# Mutating a minibinder against a DJ-1/PfpI family protein

The starting design was an 80-residue minibinder that met its target, a DJ-1/PfpI family protein from *Chromobacterium vaccinii*, with two strands and two helices. All structures and effects described here were computed; none came from experiment.

Target: MTRDIAILLFDGFQLLDAAGPISVFECALRYRPGAYRLTPLTVGGGAARSSSGIALDSRPLSAMPAPDTVLVAGGEGAPSALGCGETLAYLRRCASASRRVVSVCTGAFLLAEAGLLDGRRATTHWAHSGELRE

Starting binder: DDDDEIRYTIIVQLKDDDGEVEWSQYTFTSPISDPAAAYKKFLRAILKNMVVADIPEDDDDDDEEVKKLYEEFEKELNNQ

Predicted complex (target, then binder):
């Protein structure tokens, strides 16, 4: 079974927030071929420009209305993305239809603005060198 | 203090088999003098919480698969 992994971007996203998880899934695919299908997404598709100016190609949100997982990158562009109703509506649909919704760094503000964090029960974890083995 | 740290945070919403939603938050830090350390912790957490968590735990072959995945990931992360 292939899980669709949407990587939700916006202009001004932090490149390492997206590239890191993408690389981890790429590593996983060497050992579990076909387990995942990674798709970078933006509202209208096309080039998503990171804060460093390096762009990733992307597909529009309509290309993947119900992924297994959506991962929202953070970055200096996050405040502007908070004003995008289409992005927030997509996240609300994913909260209902997707198995897993993930944010990195300031990407959490998009989850909060979409209402996904209201009244949530949360488990907080801290990690330093060595604790990642737990 | 926070001004001298590199920080990564992940928030995960996960639905269980009953449709109940669980939220988890993970925070990783390193001194600004070692910026790669926090990023490596972040990558390991993605592997553990998003990839390994998807591997069924109901037989011994899955346990060996998990062990090999961690071993190879650590080699790549450390350029070995």
């Amino acid at each position: 079974m292939t899980r669709d992994i949407a990587i939700l971007l916006f202009d001004g996203f932090q490149l390492l927030d997206a590239a890191g998880p993408i690389s981890v899934f790429e590593c996983a695919l060497r050992y579990r071929p076909g387990a995942y299908r990674l798709t970078p997404l933006t509202v209208g598709g096309g080039a998503a420009r990171s804060s460093s100016g390096i762009a990733l190609d992307s597909r529009p949100l309509s290309a993947m209305p119900a992924p297994d997982t959506v991962l929202v990158a953070g970055g200096e562009g996050a405040p502007s993305a908070l004003g995008c109703g289409e992005t927030l509506a997509y996240l609300r649909r994913c909260a209902s239809a997707s198995r897993r919704v993930v944010s990195v760094c300031t990407g959490a503000f998009l989850l909060a603005e979409a209402g996904l964090l209201d009244g949530r029960r949360a488990t907080t974890h801290w990690a330093h060198s060595g604790e990642l083995r737990e | 203090d926070d001004d001298d740290e590199i920080r990564y945070t992940i928030i995960v919403q996960l639905k269980d088999d009953d449709g109940e939603v669980e939220w988890s938050q993970y925070t990783f830090t390193s001194p600004i003098s070692d910026p790669a350390a926090a990023y490596k912790k972040f990558l390991r957490a993605i592997l553990k919480n998003m990839v390994v968590a998807d591997i069924p735990e109901d037989d011994d072959d899955d346990d060996e698969e998990v062990k090999k995945l961690y071993e190879e990931f650590e080699k790549e992360l450390n350029n070995q």

The binder's first strand paired with the target's backbone from Arg99 to Cys105, and its second ran along Thr123 to Ala127. Its first helix lay across a largely hydrophobic target surface around Pro21, Val24 and Phe25, while its second reached the target's Tyr31 and Arg32. Each design was compared with its parent, the best one up to that point.

## Asn49Arg, Met50Leu and Glu76Phe

Together, Asn49Arg, Met50Leu and Glu76Phe strengthened predicted binding, and this design became the parent. Leu50 kept methionine's packing against the target's Phe25, Arg100 and Val102, though not Leu71. Phe76 traded a salt bridge to the target's Arg30 for contact with Ser23, while position 49 only grazed the target either way. Leucine may fill its hydrophobic site with less flexibility to lose, but no single mutation could be credited.

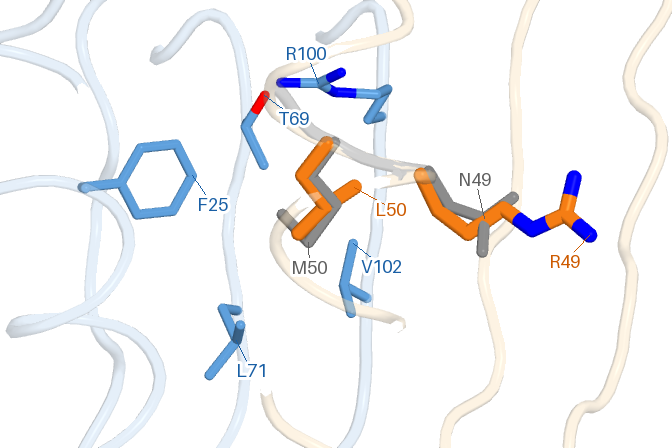
Met50Leu and Asn49Arg near the target's Phe25, Leu71, Arg100 and Val102, with old side chains gray, new ones orange and target residues blue. These views use one predicted model apiece and draw its polar contacts as dashes; a bond that most other predictions lack is treated as absent in the text.

## Thr27Leu and Leu50Tyr

The Thr27Leu, Leu50Tyr variant was predicted to bind far less strongly and was dropped. Where threonine had made no stable contact, Leu27 lay against the target's Thr124 and Trp126 and paired with the nearby backbone. Tyr50, however, lost the target's Phe25. A large ring with a polar tip may fit poorly there, although the mutations were not separated.

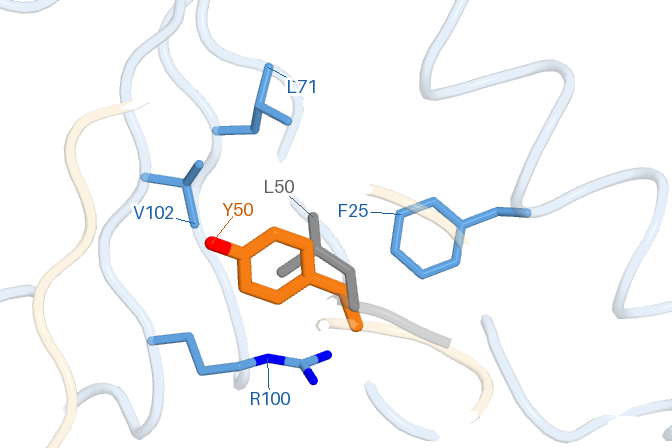
Leu50Tyr beside the target's Phe25, Leu71, Arg100 and Val102.

## Thr27Ser and Glu57Arg

With Thr27Ser and Glu57Arg, predicted binding went up, and both were carried forward. Ser27 made a backbone hydrogen bond to the target's Ala127 that the parent lacked. Loop position 57 had no lasting contact with either side chain. Better strand pairing is one possible reason, but the charge reversal could also have contributed.

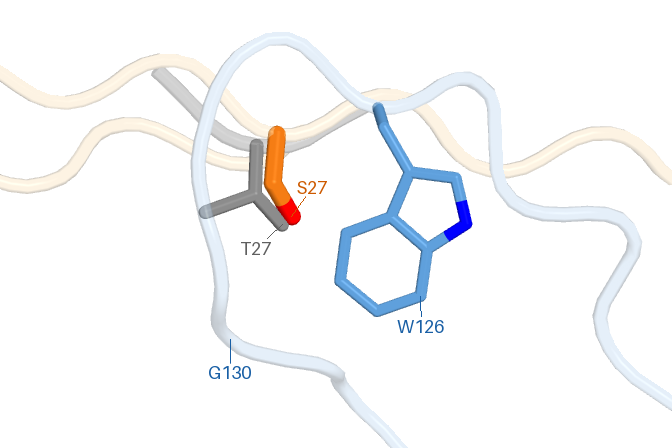
Thr27Ser near the target's Trp126 and Gly130.

## Leu43Glu, Val51Leu and Asp54Ala

Swapping in Leu43Glu, Val51Leu and Asp54Ala left a much weaker predicted binder, which could not be placed reliably and was discarded. In the parent, Leu43 covered the target's Gly20 and Val24, Val51 met Phe25, Ala28 and Tyr36, and Asp54 formed salt bridges with Arg3, Arg99 and Arg100. Putting a charge on a hydrophobic surface and removing one from an arginine cluster were both plausible causes.

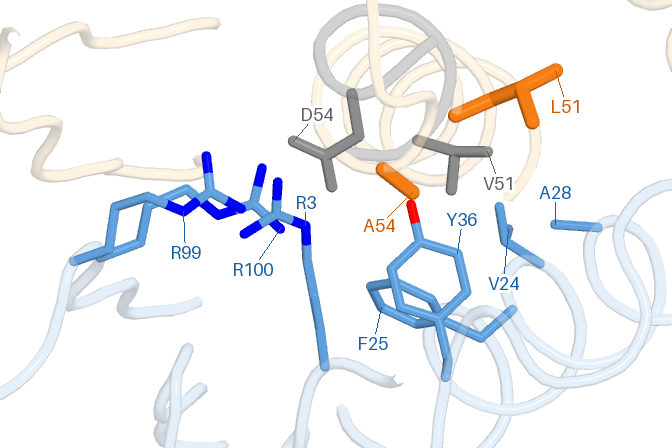
Asp54Ala and Val51Leu, superimposed on the parent, with the target's Arg3, Phe25, Ala28, Tyr36, Arg99 and Arg100.

## Glu5Asp and Tyr39Phe

On this prediction, Glu5Asp with Tyr39Phe made binding little different, so the parent stayed. Position 5 held no contact before or after. Phe39 gave up tyrosine's hydrogen bonds to the backbone of the target's Leu16 and Gly20 but packed against both residues, suggesting that the hydroxyl was dispensable.

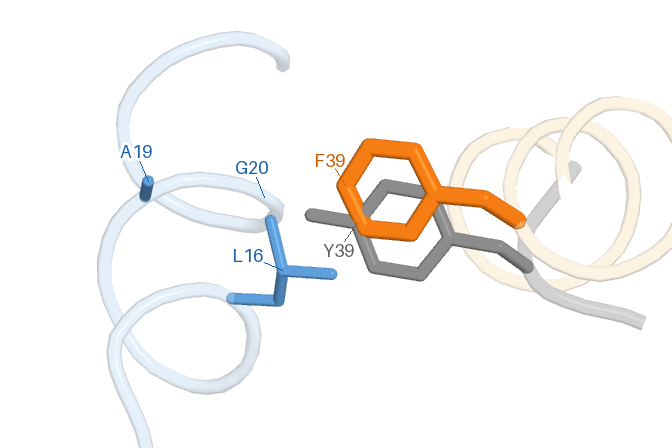
Tyr39Phe beside the target's Leu16, Ala19 and Gly20.

## Thr9Tyr, Gln25Tyr and Leu50Trp

Modelled engagement by the Thr9Tyr, Gln25Tyr, Leu50Trp variant waned sharply, and it was set aside. Tyr9 kept its backbone pairing with the target's Cys105 and added packing there. Tyr25 exchanged a hydrogen bond to the target's Arg120 and contact with Leu132 for Trp126. Trp50 reached the target's Leu71 but lost Phe25 and its backbone hydrogen bonds to Tyr36 and Arg100. The echo of Tyr50 suggested, without proving, that this site disfavors large rings.

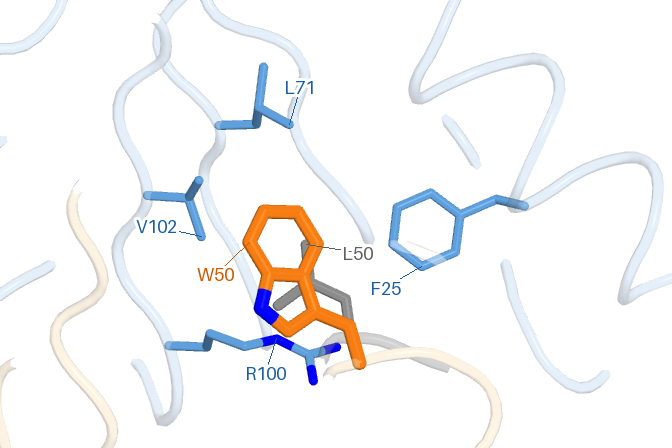
Leu50Trp among the target's Phe25, Leu71, Arg100 and Val102.

## Gln13Arg, Ser24Gly and Tyr39Phe

Combining Gln13Arg, Ser24Gly and Tyr39Phe greatly weakened predicted binding, leaving no trustworthy placement, and the design was dropped. Gln13 had paired with and leaned on the target's Val101, while Ser24 only brushed Thr123. Since Phe39 had been tolerated earlier, suspicion fell on the other mutations. Arginine may suit the nonpolar surroundings poorly, and glycine can destabilize a strand.

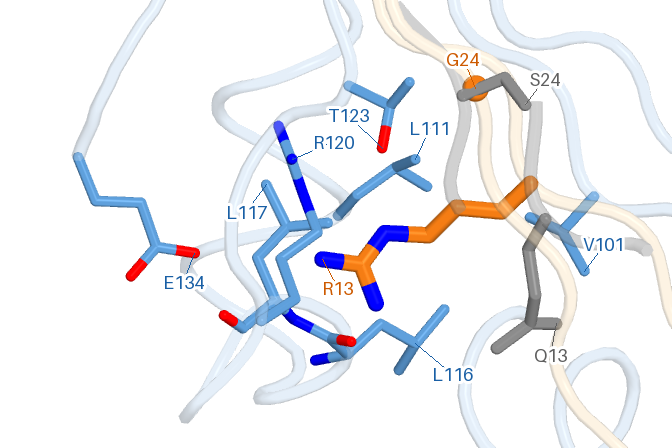
Gln13Arg and Ser24Gly, superimposed on the parent, near the target's Val101, Leu116, Arg120 and Thr123.

## Gln13Trp

The Gln13Trp variant was predicted to bind more strongly and became the parent. Tryptophan preserved the backbone pairing and packing with the target's Val101, extended to Ala95, Arg100 and Leu116, and hydrogen-bonded to the Leu116 backbone. Here the gain belonged to a single mutation. The indole probably suited the site by covering nonpolar surface that glutamine left open while still offering a hydrogen-bond donor.

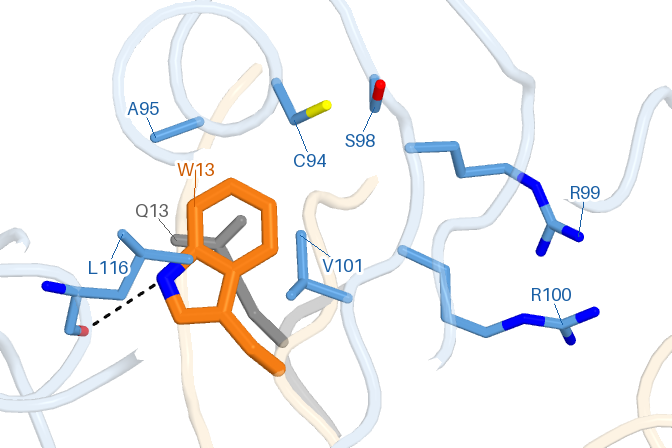
Gln13Trp among the target's Ala95, Arg100, Val101 and Leu116.

## Tyr26Phe

With Tyr26Phe, predicted binding stayed put, and the parent was retained. Tyrosine had only skimmed the target's His125, and phenylalanine made no persistent contact, so the hydroxyl apparently contributed little.

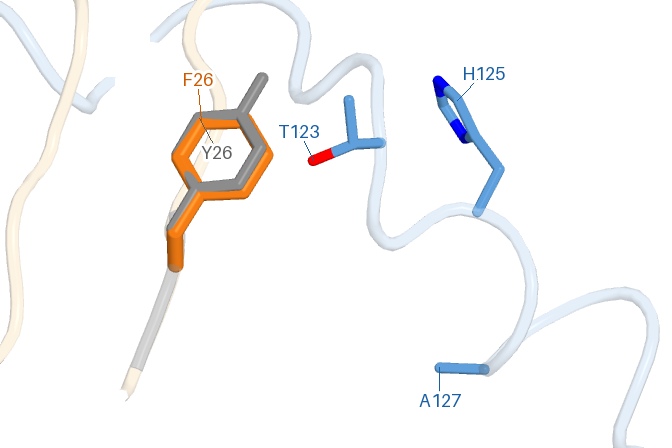
Tyr26Phe near the target's Thr123, His125 and Ala127.

## Val51Ile and Tyr70Arg

Swapping in Val51Ile and Tyr70Arg gave about as good a predicted binder, and neither was kept. Ile51 added the target's Val24 to valine's contacts with Phe25, Ala28 and Tyr36, but the binder's Asp54 lost its salt bridge to the target's Arg3. These changes may have offset each other. Position 70 stayed clear of the interface.

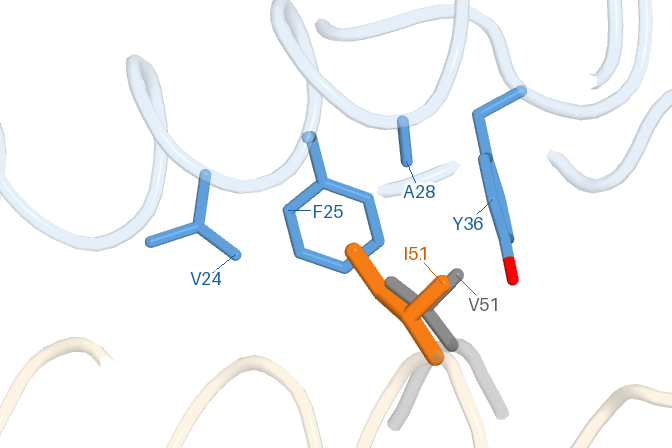
Val51Ile against the target's Val24, Phe25, Ala28 and Tyr36.

## Phe28Val and Leu69Trp

On this prediction, Phe28Val with Leu69Trp made binding weaker, and the parent stayed. Val28 lost phenylalanine's packing against the target's Ala127 and only grazed Leu132. Trp69 settled against the target's Ala28 and Tyr31, which leucine had scarcely reached. With packing lost at one site and gained at the other, the contacts did not identify the cause.

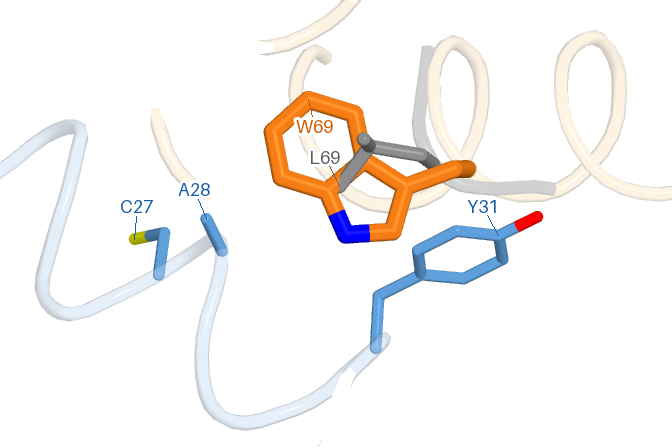
Leu69Trp beside the target's Cys27, Ala28 and Tyr31.

## Glu5Arg

Modelled engagement by the Glu5Arg variant persisted essentially unchanged, and it was not adopted. Neither side chain held on to the target. Together with the earlier aspartate, this suggested that charge at position 5 mattered little.

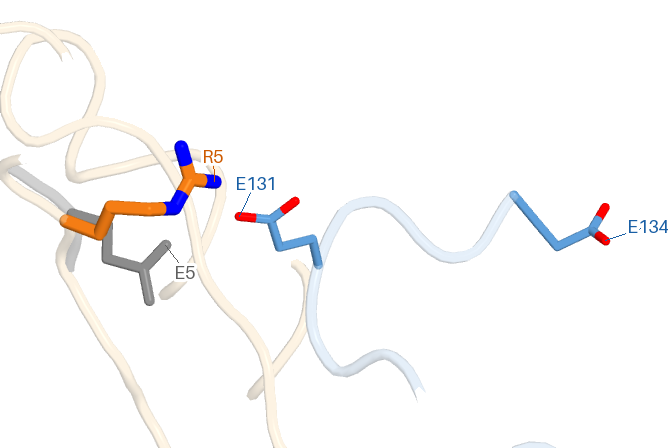
Glu5Arg with the target's Glu131 and Glu134.

## Lys15Trp, Trp23Asp and Phe28Trp

Lys15Trp, Trp23Asp and Phe28Trp together weakened predicted binding severely and were discarded. The binder shifted on the target. Trp23 had packed against the target's Leu117 and Arg121 and hydrogen-bonded to the backbone of Leu117, Gly119, Arg120 and Ala122, whereas Asp23 touched only Thr124. Trp15 kept its pairing with the target's Arg99 but lost a hydrogen bond to Ser96, and Trp28 found no stable partner. Even the binder's Trp13 lost part of its grip. Replacing Trp23 with a small acid was a likely cause, though not an isolated one.

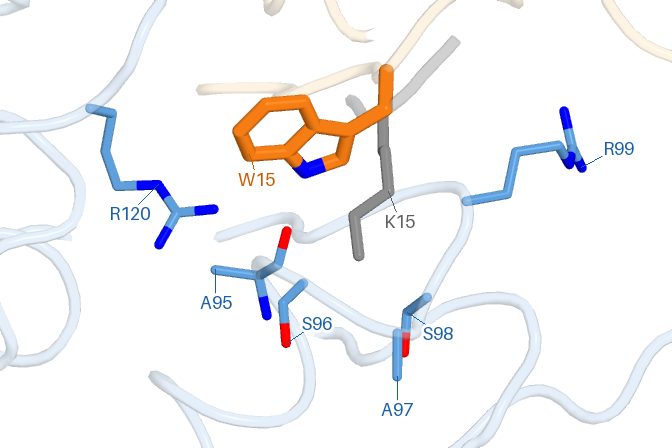
Lys15Trp near the target's Ala95, Ser96, Arg99 and Arg120.

## Ser27Ala, Phe28Leu and Leu50Val

The Ser27Ala, Phe28Leu, Leu50Val variant was predicted to bind about as strongly and did not replace the parent. Ala27 paired with the backbone of the target's His125 and Ala127 and touched Trp126, whereas serine had made only marginal contact in this parent. Leu28 lost the target's Ala127, so that contact seemed not to be essential. Val50 gave up the target's Val102 but, unlike the aromatic replacements, held Phe25.

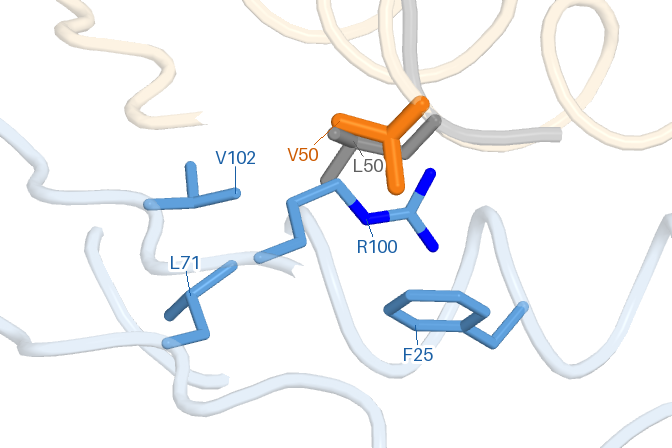
Leu50Val beside the target's Phe25, Leu71, Arg100 and Val102.

## Ile11Gln, Val12Ala and Glu72Trp

With Ile11Gln, Val12Ala and Glu72Trp, predicted binding fell steeply, and the design was dropped. Gln11 kept its backbone pairing and gained a hydrogen bond to the target's Ser103, but lost isoleucine's packing against Leu111 and Leu117. Ala12 no longer rested on the target's Arg100. Trp72 exchanged a hydrogen bond and packing with the target's Tyr31 for contact with Cys27 and Arg30. Stripping hydrophobic, strand-favoring residues from the paired strand may have cost the most.

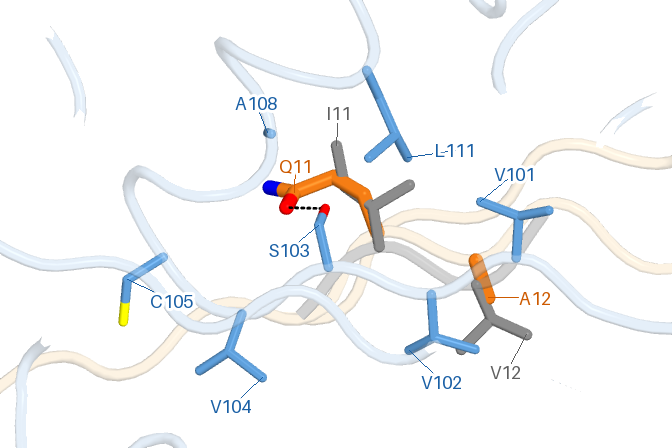
Ile11Gln and Val12Ala near the target's Val102, Ser103, Ala108 and Leu111.

## Tyr8Trp

Swapping in Tyr8Trp left a roughly equal predicted binder, so tyrosine stayed. Tryptophan kept the target's Cys105 and also reached Leu16, Asp17 and Val104. The contacts did not explain why this broader footprint brought no benefit.

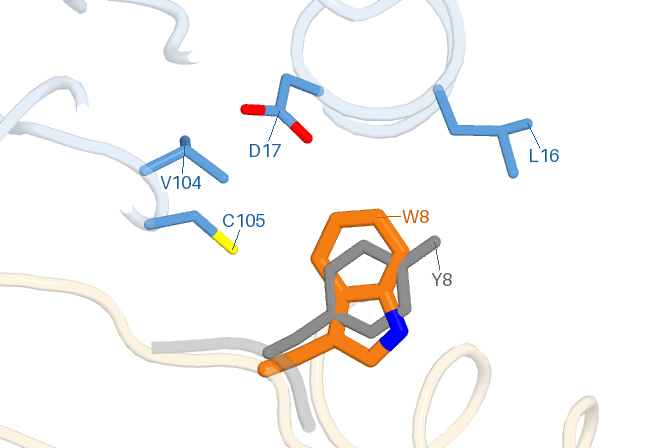
Tyr8Trp among the target's Leu16, Asp17, Val104 and Cys105.

## Ile11Asn, Leu69Phe and Glu72Ile

On this prediction, Ile11Asn, Leu69Phe and Glu72Ile made binding weaker, and they were not kept. Like glutamine, Asn11 hydrogen-bonded to the target's Ser103, but it lost Ala108 as well as Leu111 and Leu117. Phe69 gained packing against the target's Cys27, Ala28 and Tyr31, while Ile72 kept contact with Tyr31 without the hydrogen bond. A polar amide again seemed a poor substitute at position 11, although both such designs also removed Glu72.

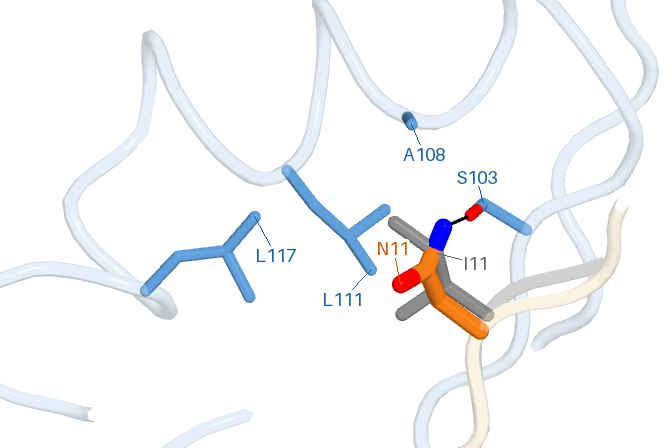
Ile11Asn near the target's Ser103, Ala108, Leu111 and Leu117.

## What the predictions favor

The best design carried Gln13Trp, Thr27Ser, Asn49Arg, Met50Leu, Glu57Arg and Glu76Phe. It was predicted to bind far better than the start, with a confidently modelled interface.

Final binder: DDDDEIRYTIIVWLKDDDGEVEWSQYSFTSPISDPAAAYKKFLRAILKRLVVADIPRDDDDDDEEVKKLYEEFEKFLNNQ

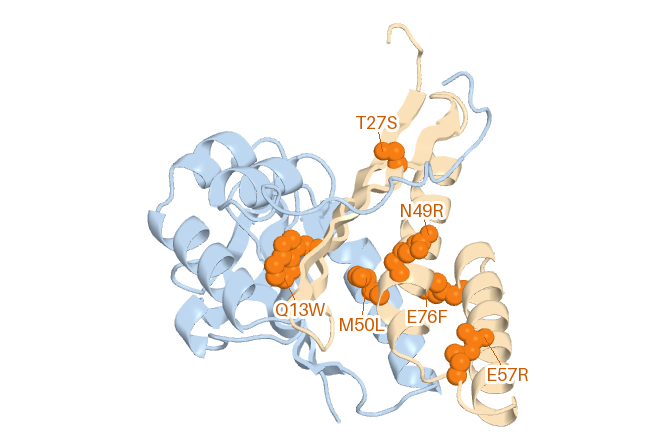
The final complex, with the target pale blue, the binder pale orange and side chains differing from the start as orange spheres.

The predictions favored a binder whose first strand paired with the target's Arg99 to Cys105 and carried hydrophobic side chains. The clearest preference was tryptophan at binder position 13, against the target's Ala95, Val101 and Leu116. Evidence from combined mutations also supported keeping Ile11, Val12 and the second strand's Trp23.

On the helical side, they favored aliphatic residues at binder positions 43, 50 and 51 over the target's Val24 and Phe25. Asp54 facing the target's arginine cluster and Glu72 beside its Tyr31 appeared worth preserving. Binder positions 5, 8, 26 and 39 tolerated the substitutions tried.

The changes to avoid, all inferred from designs with several mutations, were large rings at binder position 50, polar amides at 11, arginine at 13, glycine at 24 and acids at 23 or 43. Extra contacts alone did not reliably improve predicted binding.